Target sequence, a bacterial polymerase nucleotidyl transferase domain-containing protein: MSEQDRRILDQFTALVRERFQDARIWAFGSRARGNATWESDFDICIVLGQVDQETDRWIRDIAWEVGFENERVITTVVFDFDQFENGPMSESTLVANVLQEGVAS

Starting sequence, a 74-residue minibinder: RNILVIFKDGAMKFGVSEADAWRIGEKVYRPYERAIERAEREGDLEGWAKVMRKLIKDQHEALEAALRELAANQ

Here is the predicted structure of the unmutated complex.
Amino acid sequence: MSEQDRRILDQFTALVRERFQDARIWAFGSRARGNATWESDFDICIVLGQVDQETDRWIRDIAWEVGFENERVITTVVFDFDQFENGPMSESTLVANVLQEGVAS
Amino acid sequence: RNILVIFKDGAMKFGVSEADAWRIGEKVYRPYERAIERAEREGDLEGWAKVMRKLIKDQHEALEAALRELAANQ
């Protein structure tokens, strides 16, 4: 992962943690692996204690704005801790990729 | 529909009028509408993500253009 993308990830994380101090956040996908192109996702996985429609929207607002400021397209996937550990996606390729090669912030 | 509201709120935060924020956001969204609806109907998560990335990129470019015009008119 490039130093510029790491700084963007850390900026995003700092904003989320102003409200959700316990948030667990990873970049994953091609930018985490270091083989990103301009068209590559800047994919971020966020795990929180509680997730509702308002929180999900708020996370997307941050991603949109941080992306705008940094000329990146940031996409987010949000789970609560139970969904991440035990939900239908817990055995998914997405969660496996986050755990195997994600860059923790 | 959240993606339209997210753009509108973001554009207004940077000084675009609410009317222009809605107008620009809807114009930018329109070329992607059918692709998004198709991806949602078919459960195509990867296709949906691909279209959303392009849409967000175009939203950012449209906001930059709008801000440049506002600055030029001062």

The site centred on a target helix that exposed Trp64 and Phe68 among charged residues, including Arg57, Arg60, Asp61 and Glu65. The binder met this helix with its own helices 1 and 3, and helix 3 also reached target Val73 on a strand and Asp41 in a loop. All structures were computed rather than measured, so every effect on binding is a prediction.

## Candidate 1: G10N, F14W, K57M

G10N, F14W and K57M together left predicted affinity about the same. On binder helix 1, Asn10 added a hydrogen bond to target Asp61 and packing against target Trp64, while Trp14 lay against target Phe68 as the phenylalanine had. Binder Met57, on helix 3, only grazed the target, like the lysine before it. The added contacts brought no net benefit, and the starting design remained the parent.

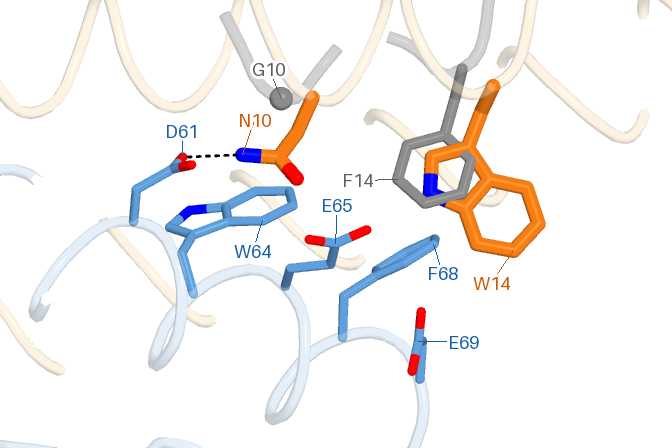
F14W and G10N near target Asp61, Trp64 and Phe68, with old side chains in gray, new ones in orange and target residues in blue. Here and below, any dashes link polar atoms that lie close in one sampled model; a bond that most other predictions lack is treated as absent in the text.

## Candidate 2: E64R

With E64R, computed binding went up sharply. Binder Glu64, on helix 3, had rested against target Phe68 with its negative charge close to target Glu71. Arginine kept the packing and hydrogen-bonded to the Phe68 backbone, and binder Phe14 gained contact with target Glu69. Replacing a repulsive charge with a hydrogen-bond donor probably explained the gain. This candidate became the parent.

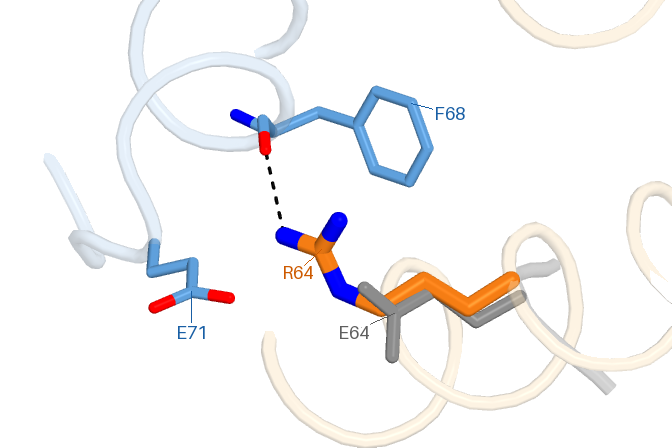
E64R beside target Phe68 and Glu71.

## Candidate 3: N2D, F14R

The helix 1 mutations N2D and F14R made the modelled interaction stronger. Where asparagine had only brushed target Arg57, binder Asp2 formed salt bridges with target Arg57 and Arg60. Binder Arg14 preserved the contact with target Phe68 and added salt bridges to target Glu65 and Glu69. Each new charge complemented its end of the target helix, although their contributions were not separated. Both were carried forward.

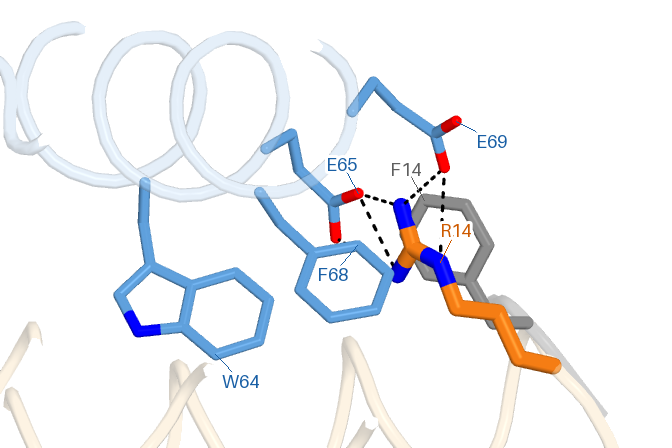
F14R with target Glu65, Phe68 and Glu69.

## Candidate 4: K57R, Q59F

The candidate carrying K57R and Q59F on helix 3 ranked far lower than the parent and was dropped. Binder Gln59 had hydrogen-bonded to target Trp64, whereas phenylalanine could only pack against it, and binder His60 also lost its bond to that tryptophan's backbone. Binder Arg57 touched target Val73 more loosely than lysine had. Disrupted hydrogen bonding around the tryptophan seemed the likelier cause.

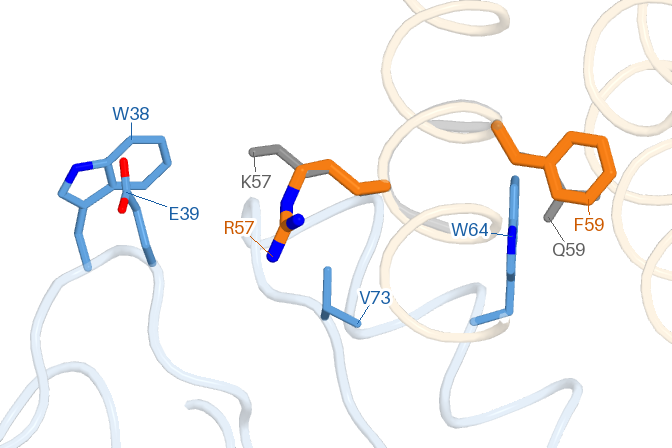
K57R and Q59F with target Glu39, Trp64 and Val73.

## Candidate 5: D9Y, Q59F, H60M

Combining D9Y, Q59F and H60M caused predicted affinity to fall steeply. Binder Phe59 and Met60 both lay against target Trp64, but the hydrogen bonds made by glutamine and histidine were gone, as was the packing of binder Leu63 on that ring. Binder Tyr9 found no lasting contact. Hydrophobic contact apparently could not replace the polar bonds, and the parent was kept.

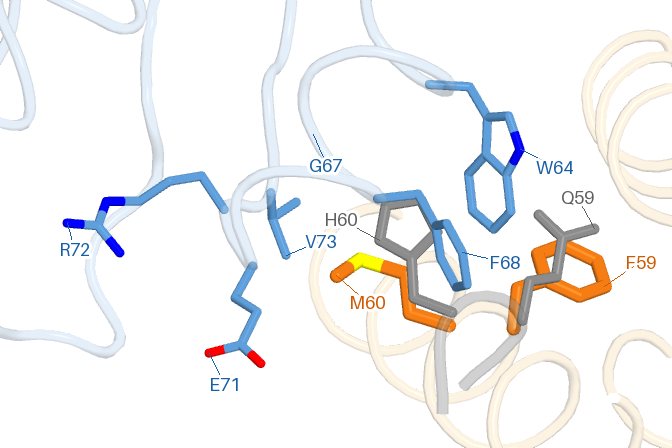
H60M and Q59F with target Trp64, Gly67, Phe68 and Glu71.

## Candidate 6: F7Y, R14L

F7Y with R14L was disfavored by the calculation, and neither was retained. Binder Tyr7 met target Trp64 much as phenylalanine had. Binder Leu14 still touched target Phe68 but could not form the arginine's salt bridges to target Glu65 and Glu69. Their loss was the most plausible cause, suggesting that this position benefited from charge as well as packing.

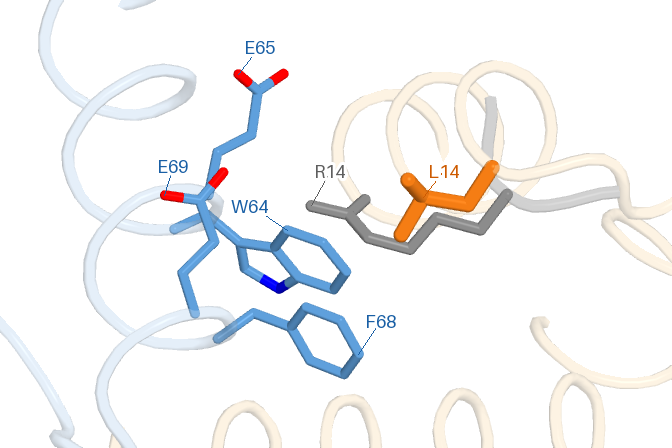
R14L with target Glu65, Phe68 and Glu69.

## Candidate 7: V5L, I6Y, L63I

After V5L, I6Y and L63I, computed binding went down. Binder Tyr6 kept the isoleucine's contacts and added a hydrogen bond to the backbone of target Arg57, but binder Leu5 lost the valine's contact with that residue. On binder helix 3, Ile63 still met target Trp64 and Phe68, while binder Leu67 lost its hold on Phe68. The reshaped side chains may have fitted less well, though no single mutation could be blamed. The parent stood.

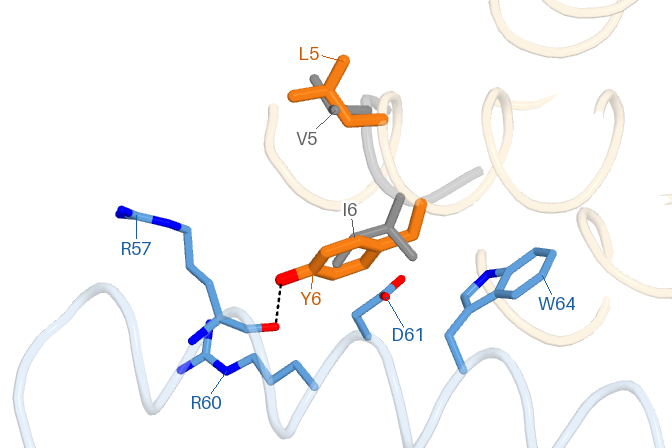
I6Y and V5L with target Arg57, Arg60, Asp61 and Trp64.

## Candidate 8: I3A, I56T

I3A and I56T made little difference to the ranking, so the parent was unchanged. Binder Ile3 had only skimmed target Trp64, leaving alanine little to lose. Binder Thr56 stayed against target Val73 but no longer reached Trp64. Binder Gln59 gained packing on that ring, which may have compensated.

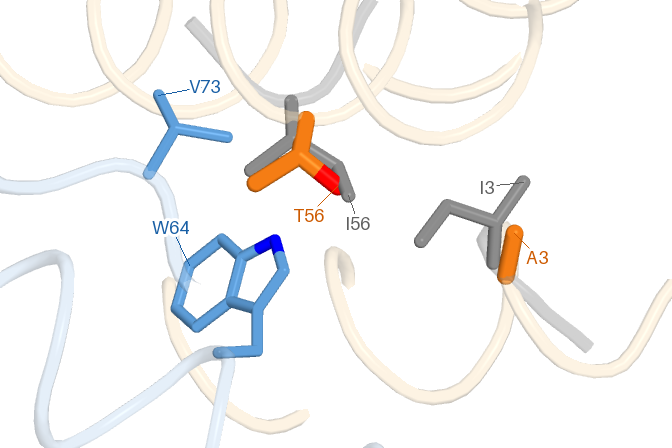
I56T and I3A with target Trp64 and Val73.

## Candidate 9: H60E, R64F

With H60E and R64F, the modelled interaction became much weaker. Binder Glu60 kept only the histidine's contact with target Phe68, giving up the packing on target Trp64 and Gly67 and the hydrogen bond to the Trp64 backbone. Binder Phe64 touched Phe68 but could not bond to its backbone as arginine had. Losing these bonds while adding a carboxylate near an acidic surface probably accounted for the decline. Neither mutation was kept.

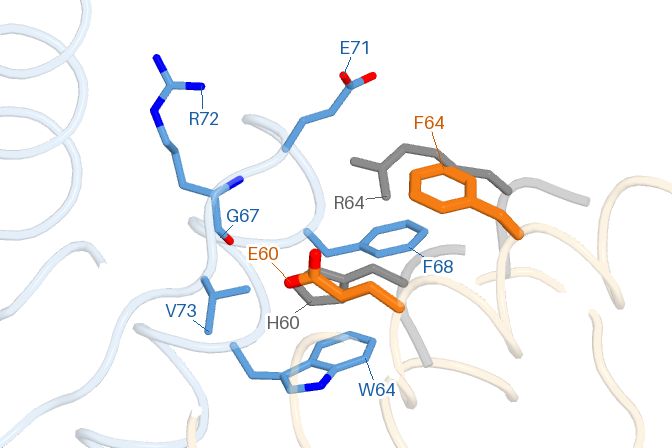
H60E and R64F with target Trp64, Gly67, Phe68 and Glu71.

## Candidate 10: I3S, A49L, K57R

When I3S, A49L and K57R were combined, predicted affinity rose. On binder helix 3, Leu49 reached target Val77, which alanine had not, and the unchanged binder Leu45 settled against target Val77, Met89 and Leu94. Binder Ser3 was marginal to the interface, and binder Arg57 met target Val73 as lysine had. Extension onto this hydrophobic patch probably outweighed some packing lost elsewhere, although A49L was not tested alone. All three mutations passed into the new parent.

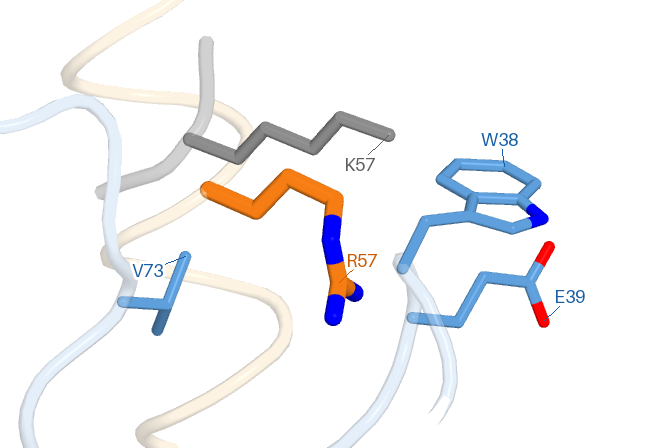
K57R with target Trp38, Glu39 and Val73.

## Candidate 11: D2N, R53P

D2N with R53P ranked far lower and was discarded. In the parent, binder Asp2 had paired with target Arg57 and Arg60, and binder Arg53 with target Asp41 and Asp43. The candidate could not be placed reliably on the target, so its contacts were unknown. Both mutations removed a charge, and proline, which lacks a backbone amide hydrogen, may also have distorted helix 3.

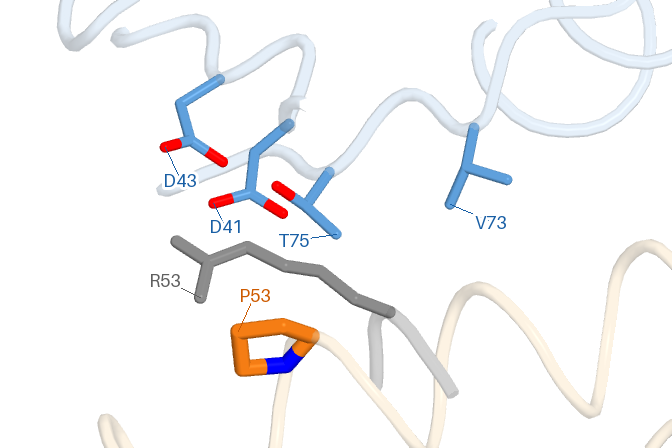
R53P, overlaid on the parent's pose, with target Asp41, Asp43 and Thr75.

## Candidate 12: D2Q

D2Q left computed binding essentially level. Binder Gln2 gave up the aspartate's salt bridges but stayed against target Arg57 and hydrogen-bonded to target Arg60 and the backbone of target Gln53. A neutral polar side chain thus appeared able to stand in for the charge. The parent retained Asp2.

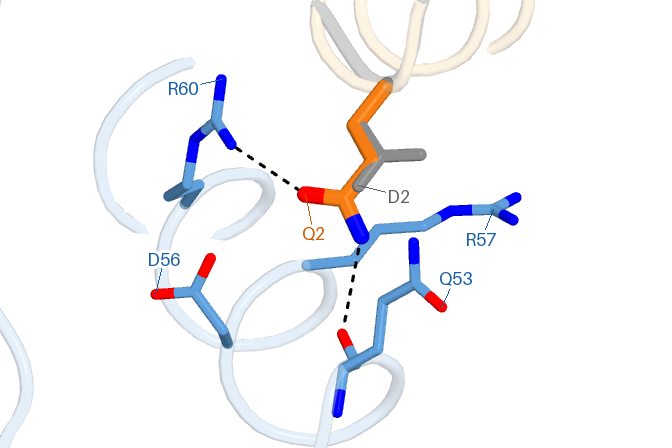
D2Q with target Gln53, Arg57 and Arg60.

## Candidate 13: L45I, L63H

L45I and L63H weakened the modelled interaction and were not carried forward. Binder Ile45 held target Met89 and Leu94 but lost Val77. Binder His63 remained against target Trp64 and Phe68, placing a more polar group on those rings. Salt bridges from binder Lys13 to target Glu65 and binder Arg14 to target Glu69 disappeared, along with the bond from binder Arg64 to the Phe68 backbone. These losses suggested that histidine had unsettled its surroundings.

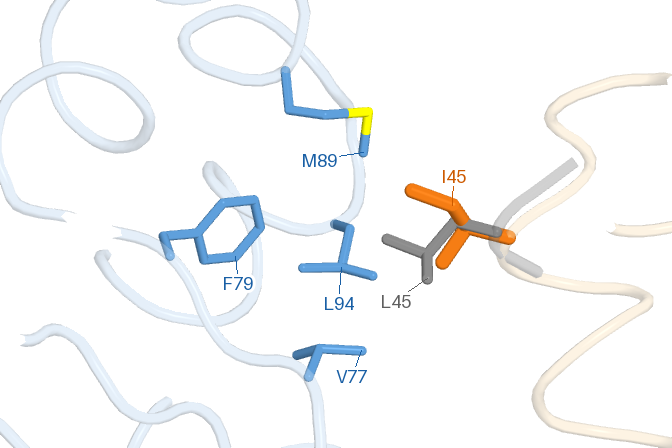
L45I with target Val77, Met89 and Leu94.

## Candidate 14: L45V

The L45V candidate ranked alongside the parent, which was kept. The shorter binder Val45 touched target Met89 but no longer reached target Val77 or Leu94. The leucine's full reach therefore seemed dispensable, which pointed to L63H as the likelier liability in the previous candidate.

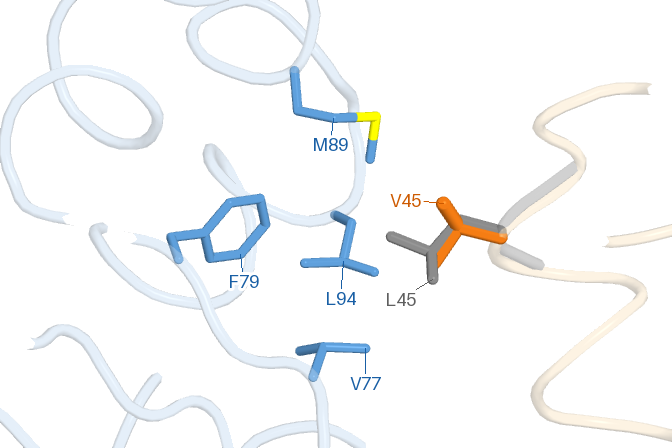
L45V with target Val77, Met89 and Leu94.

## Candidate 15: I6L, I56A, H60M

The combination of I6L, I56A and H60M was strongly disfavored by the calculation. All three binder positions lost their packing against target Trp64, and the hydrogen bonds to it from binder positions 59 and 60 disappeared. Binder Met60 lay instead against target Phe68, Arg72 and Val73. New contacts elsewhere, including a salt bridge from binder Arg57 to target Asp41, apparently could not offset the uncovering of the tryptophan. The parent was retained.

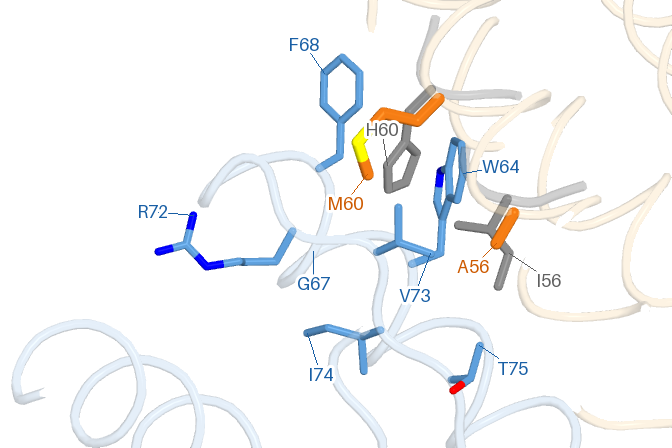
H60M and I56A with target Trp64, Phe68, Arg72 and Val73.

## Candidate 16: R57M

With R57M, predicted affinity held steady. Binder Met57 rested on target Val73 as arginine had, and binder Arg53 gained contact with the same valine. The positive charge at binder position 57 seemed to contribute little, and the mutation was not adopted.

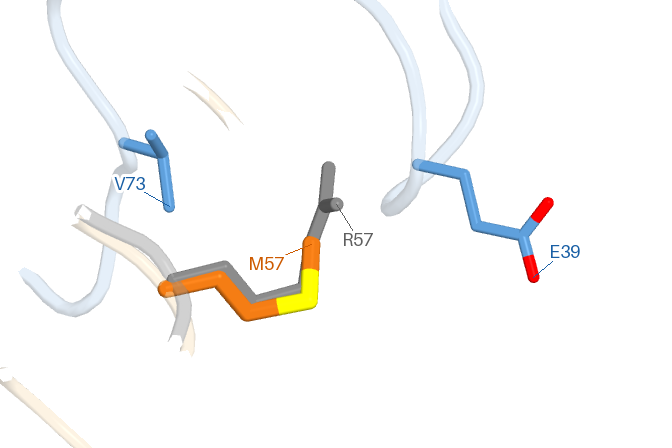
R57M with target Glu39 and Val73.

## Candidate 17: K13I, R57A

K13I and R57A were together neither favored nor disfavored by the calculation. Binder Ile13 lost the lysine's salt bridge to target Glu65, and binder Ala57 scarcely reached target Val73. Both contacts appeared expendable, the former perhaps because binder Arg14 also paired with Glu65. The parent stayed as it was.

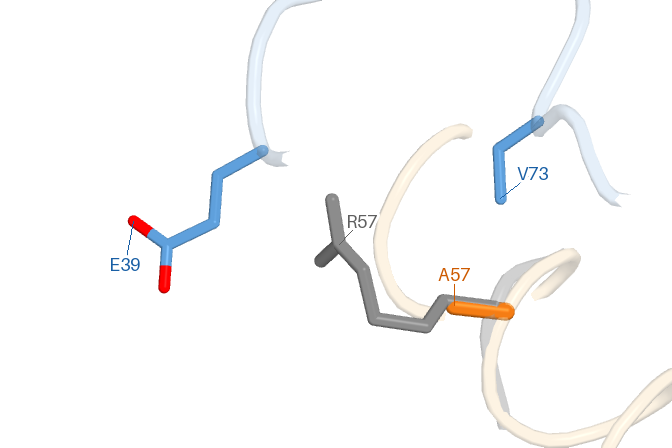
R57A with target Glu39 and Val73.

## Candidate 18: D9N, I36V

D9N and I36V produced no clear change in computed binding, and neither was kept. Binder Asp9 had made no stable contact in the parent, and asparagine only grazed target Asp61. Binder position 36, on helix 2, stayed out of the interface. Target Arg60 exchanged its salt bridge with binder Asp2 for a hydrogen bond with binder Ser3, possibly an even trade.

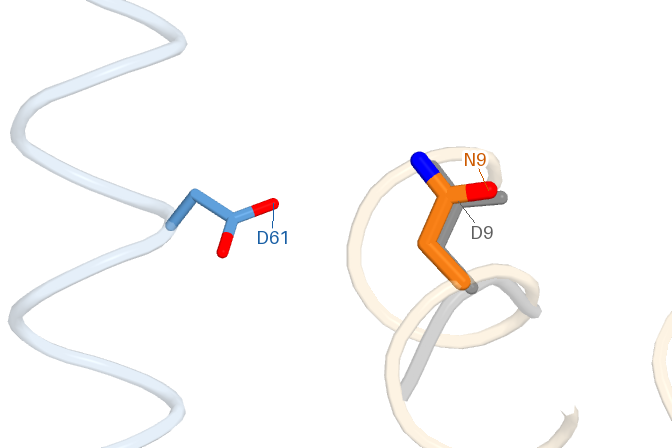
D9N with target Asp61.

## Candidate 19: R57Y

R57Y left the modelled interaction about as strong as before, and the parent was retained. Binder Tyr57 lay against target Val73, as arginine and methionine had. The similar rankings of charged, aliphatic and aromatic residues suggested a permissive position.

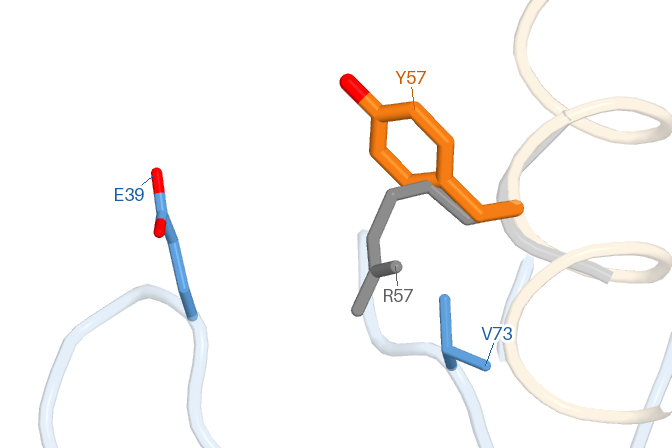
R57Y with target Glu39 and Val73.

## Final design and target preferences

Candidate 10 was the best design overall and ranked far higher than the start, with a confidently predicted interface. It carried N2D, I3S, F14R, A49L, K57R and E64R.

Final sequence: RDSLVIFKDGAMKRGVSEADAWRIGEKVYRPYERAIERAEREGDLEGWLKVMRKLIRDQHEALRAALRELAANQ

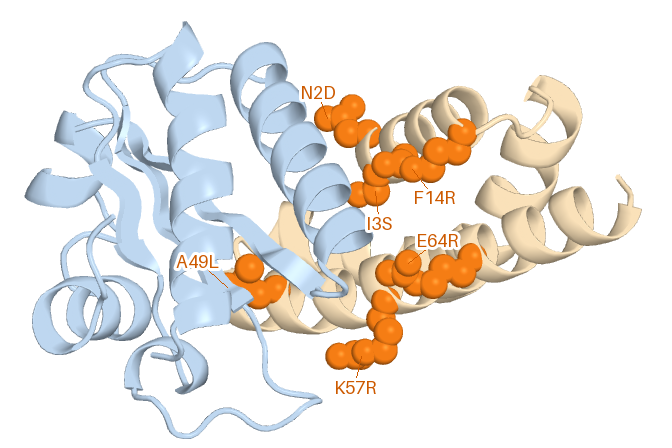
The final complex, with the target in pale blue, the binder in pale orange and side chains that differ from the start as orange spheres.

The predictions favored a binder that surrounded target Trp64 and Phe68 with both hydrophobic packing and hydrogen bonds. Binder Ile6, Phe7, Ile56 and Leu63 supplied nonpolar surface, while Gln59, His60 and Arg64 supplied the bonds. Arginine in place of glutamate at binder position 64 was the only gain traced to a single mutation, and the other favored changes were inferred from combinations.

Around this core, the calculation favored arginine at binder position 14, facing target Glu65 and Glu69, and aspartate or glutamine at position 2, facing target Arg57 and Arg60. The best design also kept binder Arg53 against target Asp41 and Asp43, and placed aliphatic residues at positions 45 and 49 on the patch around target Val77 and Met89. Binder positions 3, 9, 13 and 57 tolerated substitution, as did 45 with valine and 56 with threonine.

Candidates were disfavored when they replaced the hydrogen-bonding residues at binder positions 59 and 60, withdrew packing from target Trp64 on several sides, or put leucine at position 14. Combinations that altered binder Ile6 or Leu63, or placed proline within helix 3, also ranked lower. The predictions likewise argued against acidic binder side chains near target Glu71.